The target is a fructose phosphotransferase from Gammaproteobacteria (protein-N(pi)-phosphohistidine--D-fructose phosphotransferase), possibly a single domain of it.

Target sequence: MKTNLNIVAVTACVTGVAHTYMAAEKLRKYCATYGHKIIVETQGVLGSEQHVDEEDIRNADVVIITSDINIAGAERFDVPCRLISISISDVMLNTEKLFRAIDKILNHPKGTRLDF

Starting minibinder, 82 residues: GSERDEERYKEFIRRVIKGLVRRMLELVDSADDEEREEFLEFVRDLRRENVFGNEEYERLFRREARDVLEFAERLFEEARRR

A model of the two together, with the target as the first chain:
């Protein structure tokens, strides 16, 4: 398992804040375990937290979109980045899938997209 | 104004739900079954109470707490199988 990555994530849900906070906290816990830096933007019915900008994305080793809906400001991710799309349910319940996705995409250049 | 009231309700819901989620994740990793059941019952009790006195935000909070409960049940069941 690689360590010390710079990770950016965005999560959005129509049903409120619980799902986005679950994904965010799970990702933060994962990053703390492996020494990764992470910024997580949450978008929900109660508003958005921690905006991710293009510089954050450009500097990231991996970008994770974990969302049940189309995220707001999706055009930000048009800059070259390693982008993983994975469901909130998989982040919460199938962590091995997330680990494999990260390991896989790191073997590819920025601009690569993986949808799970 | 009603806009200030909305921000107070929203902030309170965010704080409570964040706390529940953090506790759930702690209990997945390191809890015995009794602590996990105490957490589940606590969340069930919160869903039955009238916390806000505002029907819209009461429904929103109860839906959020339900989502926490559903994931907690699945995560705790998975933890028991190990």
């Amino acid at each position: 398992m690689k360590t010390n990555l710079n990770i950016v994530a965005v999560t959005a849900c129509v049903t409120g804040v619980a799902h986005t906070y679950m994904a965010a906290e799970k990702l933060r816990k994962y990053c703390a375990t492996y020494g990764h830096k992470i910024i997580v933007e949450t978008q929900g019915v109660l508003g958005s937290e921690q905006h991710v900008d293009e510089e954050d994305i450009r500097n990231a080793d991996v970008v994770i979109i974990t969302s049940d809906i189309n995220i707001a400001g999706a055009e930000r991710f048009d800059v070259p980045c390693r982008l993983i799309s994975i469901s909130i349910s998989d982040v919460m319940l199938n962590t091995e899938k997330l680990f494999r996705a990260i390991d896989k995409i790191l073997n590819h250049p920025k601009g690569t997209r993986l949808d799970f | 104004g009603s806009e200030r009231d909305e921000e107070r309700y929203k902030e309170f819901i965010r704080r409570v739900i964040k706390g529940l989620v953090r506790r759930m994740l702690e209990l997945v990793d390191s809890a015995d079954d009794e602590e996990r059941e105490e957490f589940l019952e606590f969340v069930r009790d919160l869903r039955r109470e009238n916390v806000f006195g505002n029907e819209e935000y009461e429904r929103l909070f109860r839906r959020e707490a339900r989502d926490v409960l559903e994931f907690a049940e699945r995560l705790f069941e998975e933890a028991r199988r190990r």

The site includes a target loop, T15 to V17, and the helix that follows, bearing A18, H19, Y21, M22, E25 and K29. The target's L46 and E49 lie in another loop, and its M92 and L93 in another helix. The binder meets this surface with its first and third helices. All structures and binding effects here are predicted by computation, not measured. Each design is made from, and compared with, the best one so far, called the template.

The first swap is L25M, in the binder's first helix, where the leucine rests against target E25 and its backbone hydrogen-bonds to target K29. Following L25M, the binder is predicted to bind about as strongly as before. The methionine lies against target K26 instead, apparently trading one modest contact for another. The template is unchanged.

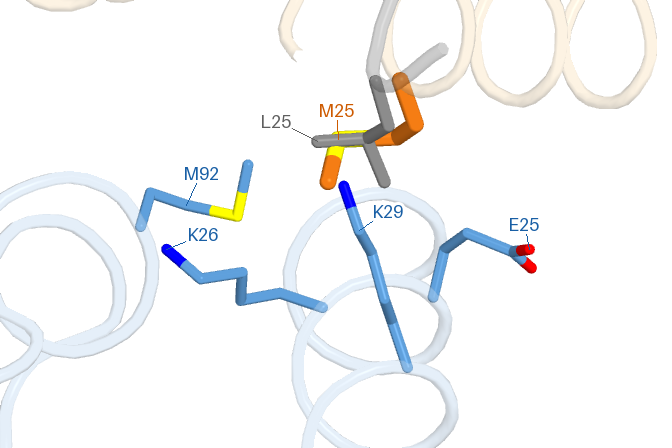
L25M near target E25, K26, K29 and M92, with the old side chain in gray, the new one in orange and target residues in blue. Throughout, dashed lines are the polar contacts of just the one model drawn; a bond that most other predictions lack is treated as absent in the text.

D67Y replaces a third-helix aspartate that sits against target H19. There is reason to expect that this makes binding neither stronger nor weaker. The tyrosine keeps H19 and also reaches the target's T15 and A18, so covering more surface is not enough in itself. D67 stays.

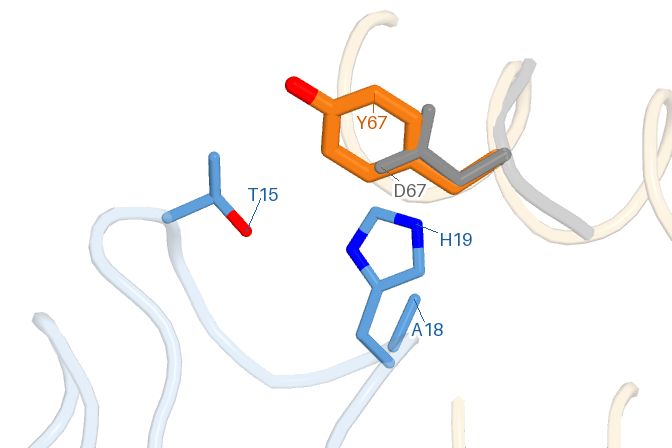
D67Y with target T15, A18 and H19.

F52L changes a binder loop residue that has no lasting contact with the target. This swap improves predicted affinity. The leucine stays clear of the target too, while binder F71 picks up target S89, binder R14 loses its salt bridge to target E49, and binder E64 stops packing against target V17. These shifts do not explain the gain, which may come from how the binder's own helices settle. The design becomes the template.

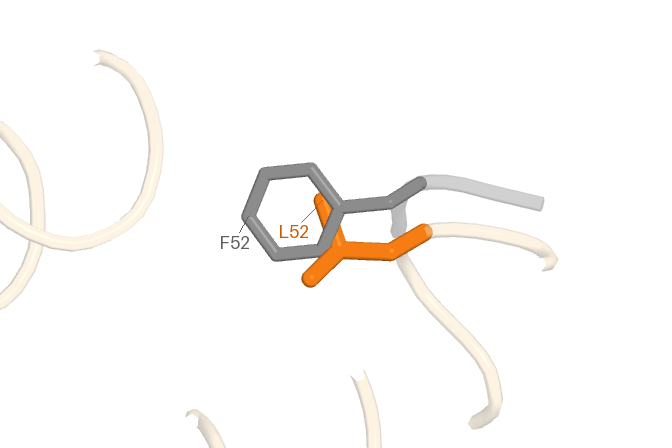
F52L, with no target residue close enough to be drawn.

F71Y adds a hydroxyl to the third-helix ring that spans target H19, M22, S89, M92 and L93. Following the swap, modelled binding is essentially the same. Tyrosine touches the same residues, suggesting that the ring does the work and the hydroxyl is simply accommodated. The template keeps F71.

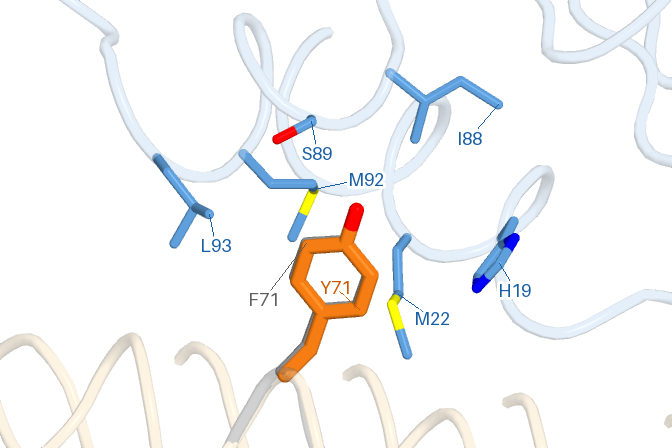
F71Y among target H19, M22, S89, M92 and L93.

I17A and L75Q come together. The binder's I17, in the first helix, covers target V17 and A18, and its L75, in the third, covers target M92 and L93. There is reason to expect much weaker binding from this pair. Both new side chains only graze their old partners, binder L60 leaves target L46, and binder F71 loses target S89 and M92. Shrinking one hydrophobic residue and making another polar probably loosens both patches, though the blame cannot be divided. Neither swap is kept.

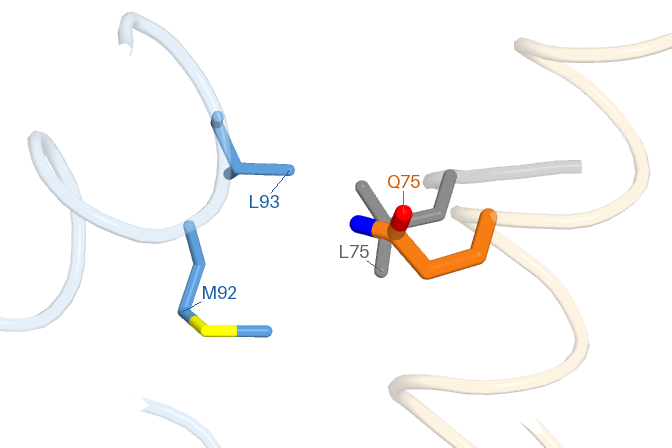
L75Q beside target M92 and L93.

R14L and L25H both alter the first helix. Binder R14 lies against target L46 and hydrogen-bonds to its backbone, while binder L25 touches target E25. The pair leaves predicted affinity roughly as is. The new leucine gives up the hydrogen bond but touches target V17 as well as L46. The histidine bonds to the backbone of target M22 and meets target K26 and M92. Gains and losses may offset each other, and the template stands.

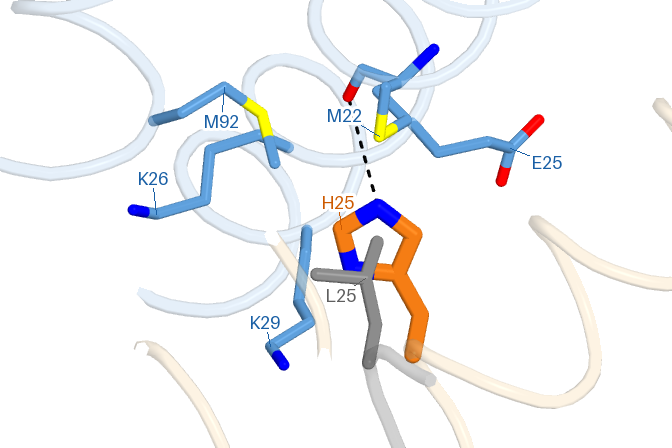
L25H with target M22, E25, K26, K29 and M92.

R63E reverses the charge of a third-helix residue that only brushes target T15. Following R63E, computed binding holds about level. The glutamate makes no consistent target contact, although neighboring binder E64 gains a hydrogen bond to the backbone of target G16. Position 63 seems too peripheral for its charge to matter much, and R63 remains.

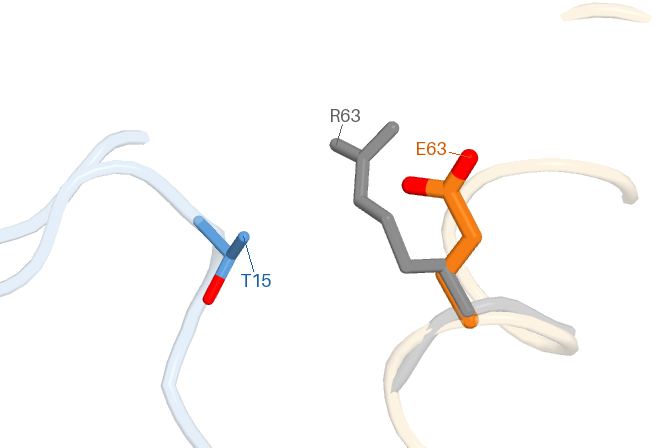
R63E near target T15.

V68I enlarges a third-helix valine that sits against target M22. There is little reason to expect any change in binding strength. The isoleucine gives up M22 and just skims target A18, which suggests that the valine's contact is a minor one. The swap is not carried forward.

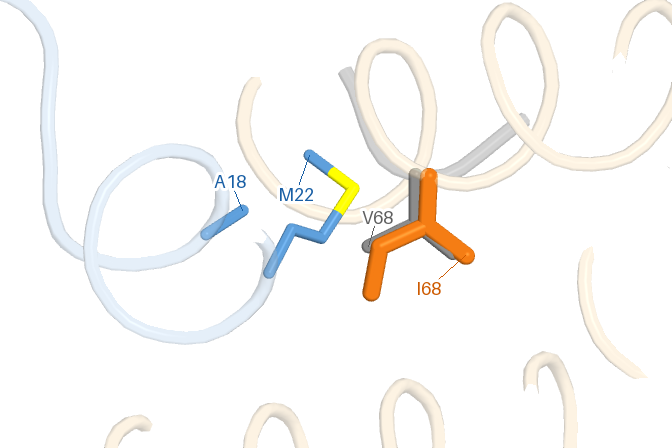
V68I with target A18 and M22.

M24L and F71K change two binder residues that share target M22, with F71 also reaching target H19, S89, M92 and L93. Together they weaken predicted affinity. The leucine scarcely reaches M22, and the lysine keeps only M22 of the ring's partners. Binder R74 also loses target L93, and binder L75 loses target M92. A flexible, charged chain is plausibly a poor substitute for a ring on this largely nonpolar patch, but M24L may contribute as well. Both are dropped.

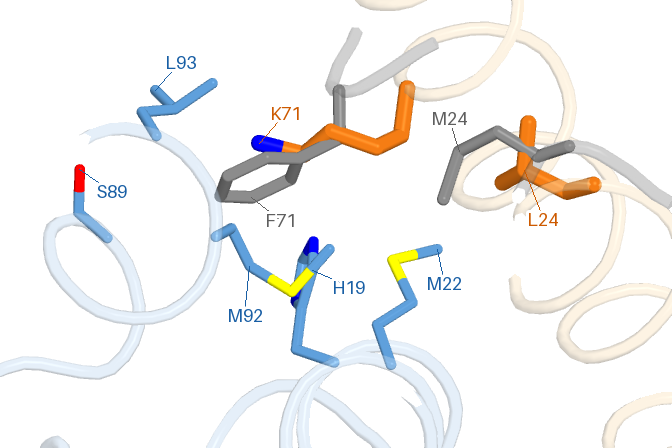
F71K and M24L with target H19, M22, S89, M92 and L93.

I17V and R22Q are paired in the first helix. Binder I17 covers target V17 and A18, and in this template binder R22 both leans on and hydrogen-bonds to target Y21. Following these swaps, the binder is expected to bind about as well as before. Valine and glutamine each preserve those contacts, so a slightly smaller hydrophobe and a neutral polar residue appear sufficient. The template is retained.

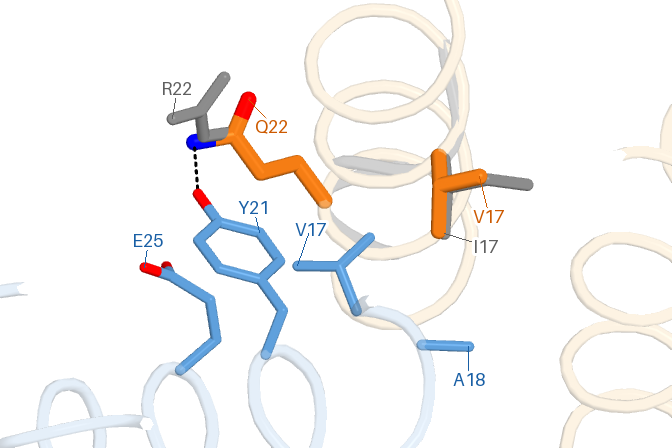
I17V and R22Q with target V17, A18, Y21 and E25.

E64R replaces the third-helix glutamate that rests on target G16 and hydrogen-bonds to the backbone of target V17 and A18. There is reason to expect that it makes binding far weaker. The complex can no longer be modelled with confidence, so no new contacts can be described. The old bonds sit at the start of a target helix, where exposed backbone NH groups typically welcome a carboxylate. Arginine, bulkier and positive, cannot accept those bonds, which is the likely cause. E64 stays.

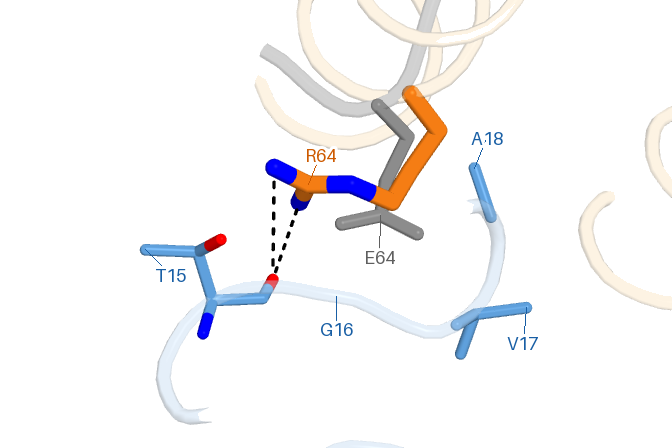
E64R with target T15, G16, V17 and A18.

L75F puts a ring in place of the binder leucine on target M92 and L93. The swap lowers predicted affinity. Phenylalanine keeps both partners and adds target M22, but binder V68 loses M22 and binder F71 loses target S89 and M92. The larger side chain seems to crowd its own neighbors out of position. The template keeps L75.

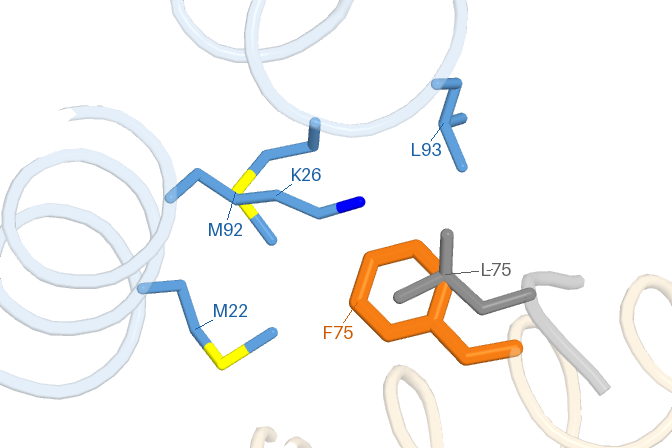
L75F with target M22, K26, M92 and L93.

L60Q makes a polar residue of the third-helix leucine that touches target L46. Following L60Q, the binder is predicted to bind more strongly. Glutamine still touches L46 and adds a hydrogen bond to the backbone of target T15. Binder R14 and I17 shift onto target Y21, giving up packing against target L46 and V17 respectively, and R14 regains its salt bridge to target E49. A second polar hold on the loop that E64 already grips is a plausible source of the gain. This design, carrying F52L and L60Q, is the new template.

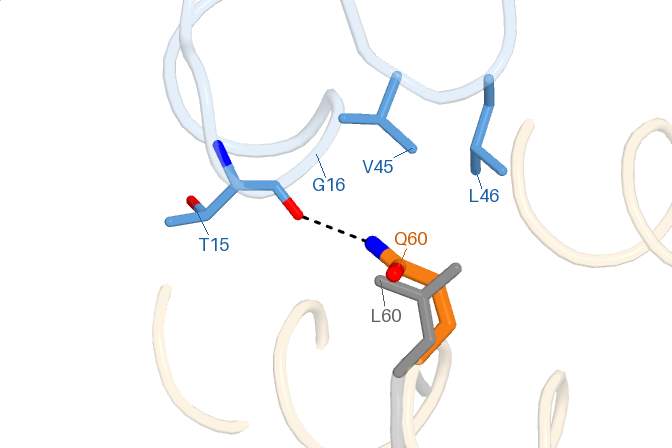
L60Q with target T15, G16, V45 and L46.

R74W exchanges a third-helix arginine lying against target L93 for tryptophan. There is reason to expect weaker binding. Tryptophan still meets L93, but binder K10 loses target L46, binder F71 loses target H19, and binder L75 loses target M92. The rigid double ring may nudge the whole binder out of its seat. The swap is set aside.

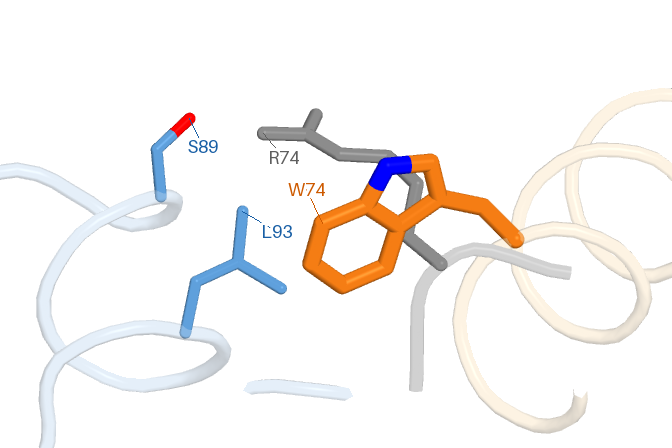
R74W beside target S89 and L93.

R74K puts lysine in place of the same arginine on target L93. It leaves computed affinity about where it was. Lysine keeps that contact, and binder R14 returns to packing against target L46. Set beside tryptophan, this suggests that position 74 suits a slender, flexible chain whose charged tip can stay in solvent. R74 remains in the template.

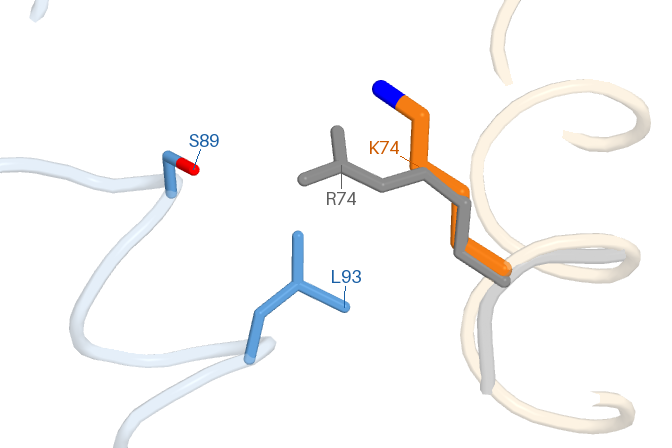
R74K beside target S89 and L93.

E64D and F71Y are combined in the third helix. Binder E64 touches target G16 and V17 and bonds to the backbone of V17 and A18, while binder F71 covers target H19, M22, M92 and L93. Following both swaps, modelled binding is stronger. Aspartate keeps the backbone bonds and now packs against A18 too, and tyrosine keeps the ring's partners. Binder I17 regains target V17, although the binder's R14 salt bridge and its M24 and Q60 packing contacts lapse. The shorter acid may seat the helix more snugly. F71Y alone made little difference on an earlier template, which points toward E64D, but that swap is not tested by itself. Both enter the template.

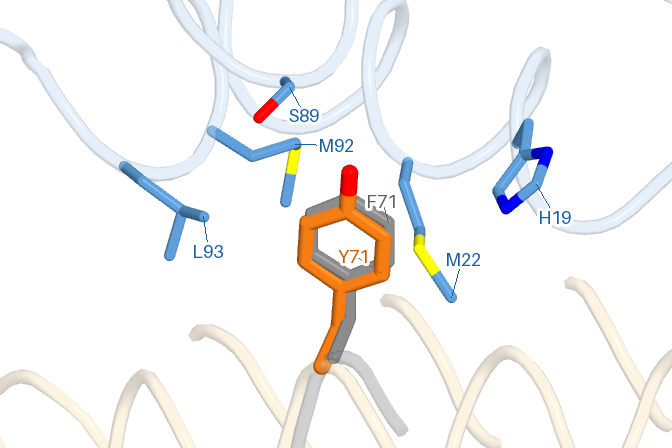
F71Y with target H19, M22, S89, M92 and L93.

I17L is paired with Y71F. Binder I17 now touches target V17, A18 and Y21, and binder Y71 covers target H19, M22, M92 and L93. There is reason to expect much the same binding strength. Leucine retains only Y21, while phenylalanine keeps the ring's contacts and adds target S89. Binder R14 recovers target E49, and binder M24 recovers target M22. The result fits the two rings being interchangeable, though the swaps could be offsetting each other. Neither is adopted.

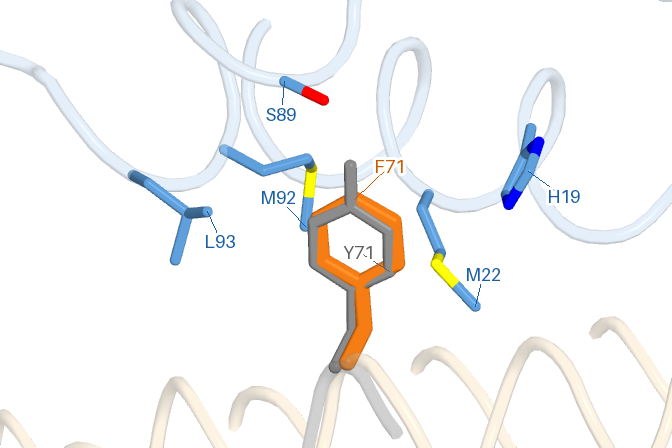
Y71F with target H19, M22, S89, M92 and L93.

The best design carries F52L, L60Q, E64D and F71Y. Its interface is modelled with confidence, and it is predicted to bind far better than the starting binder.

Final sequence: GSERDEERYKEFIRRVIKGLVRRMLELVDSADDEEREEFLEFVRDLRRENVLGNEEYERQFRRDARDVLEYAERLFEEARRR

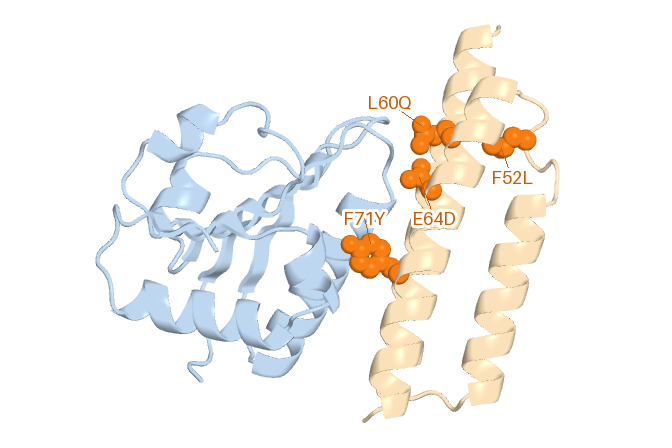
The final complex, with the target in pale blue, the binder in pale orange and the side chains that differ from the start as orange spheres.

For this target, the predictions favor a polar grip on the backbone of the T15 to A18 stretch, supported by well-fitted hydrophobic packing. Binder position 64 wants an acid facing the backbone of target V17 and A18, with aspartate in the best design, and position 60 benefits from a glutamine that reaches target T15. Position 71 wants phenylalanine or tyrosine across target H19, M22, M92 and L93. Beside it, leucine is the best fit seen at 75, and arginine or lysine suits 74. Position 17 appears to want a branched hydrophobe near target V17, A18 and Y21. Away from the interface, leucine is favored over phenylalanine at 52, for reasons the contacts do not reveal.

Binder positions 14, 22, 25, 63, 67 and 68 tolerate the swaps tried, with no clear predicted gain. The predictions argue most sharply against arginine at 64 and against alanine at 17 combined with glutamine at 75. They also disfavor lysine at 71 combined with leucine at 24, and bulky rings at 74 or 75, which keep their own contacts while costing the binder others.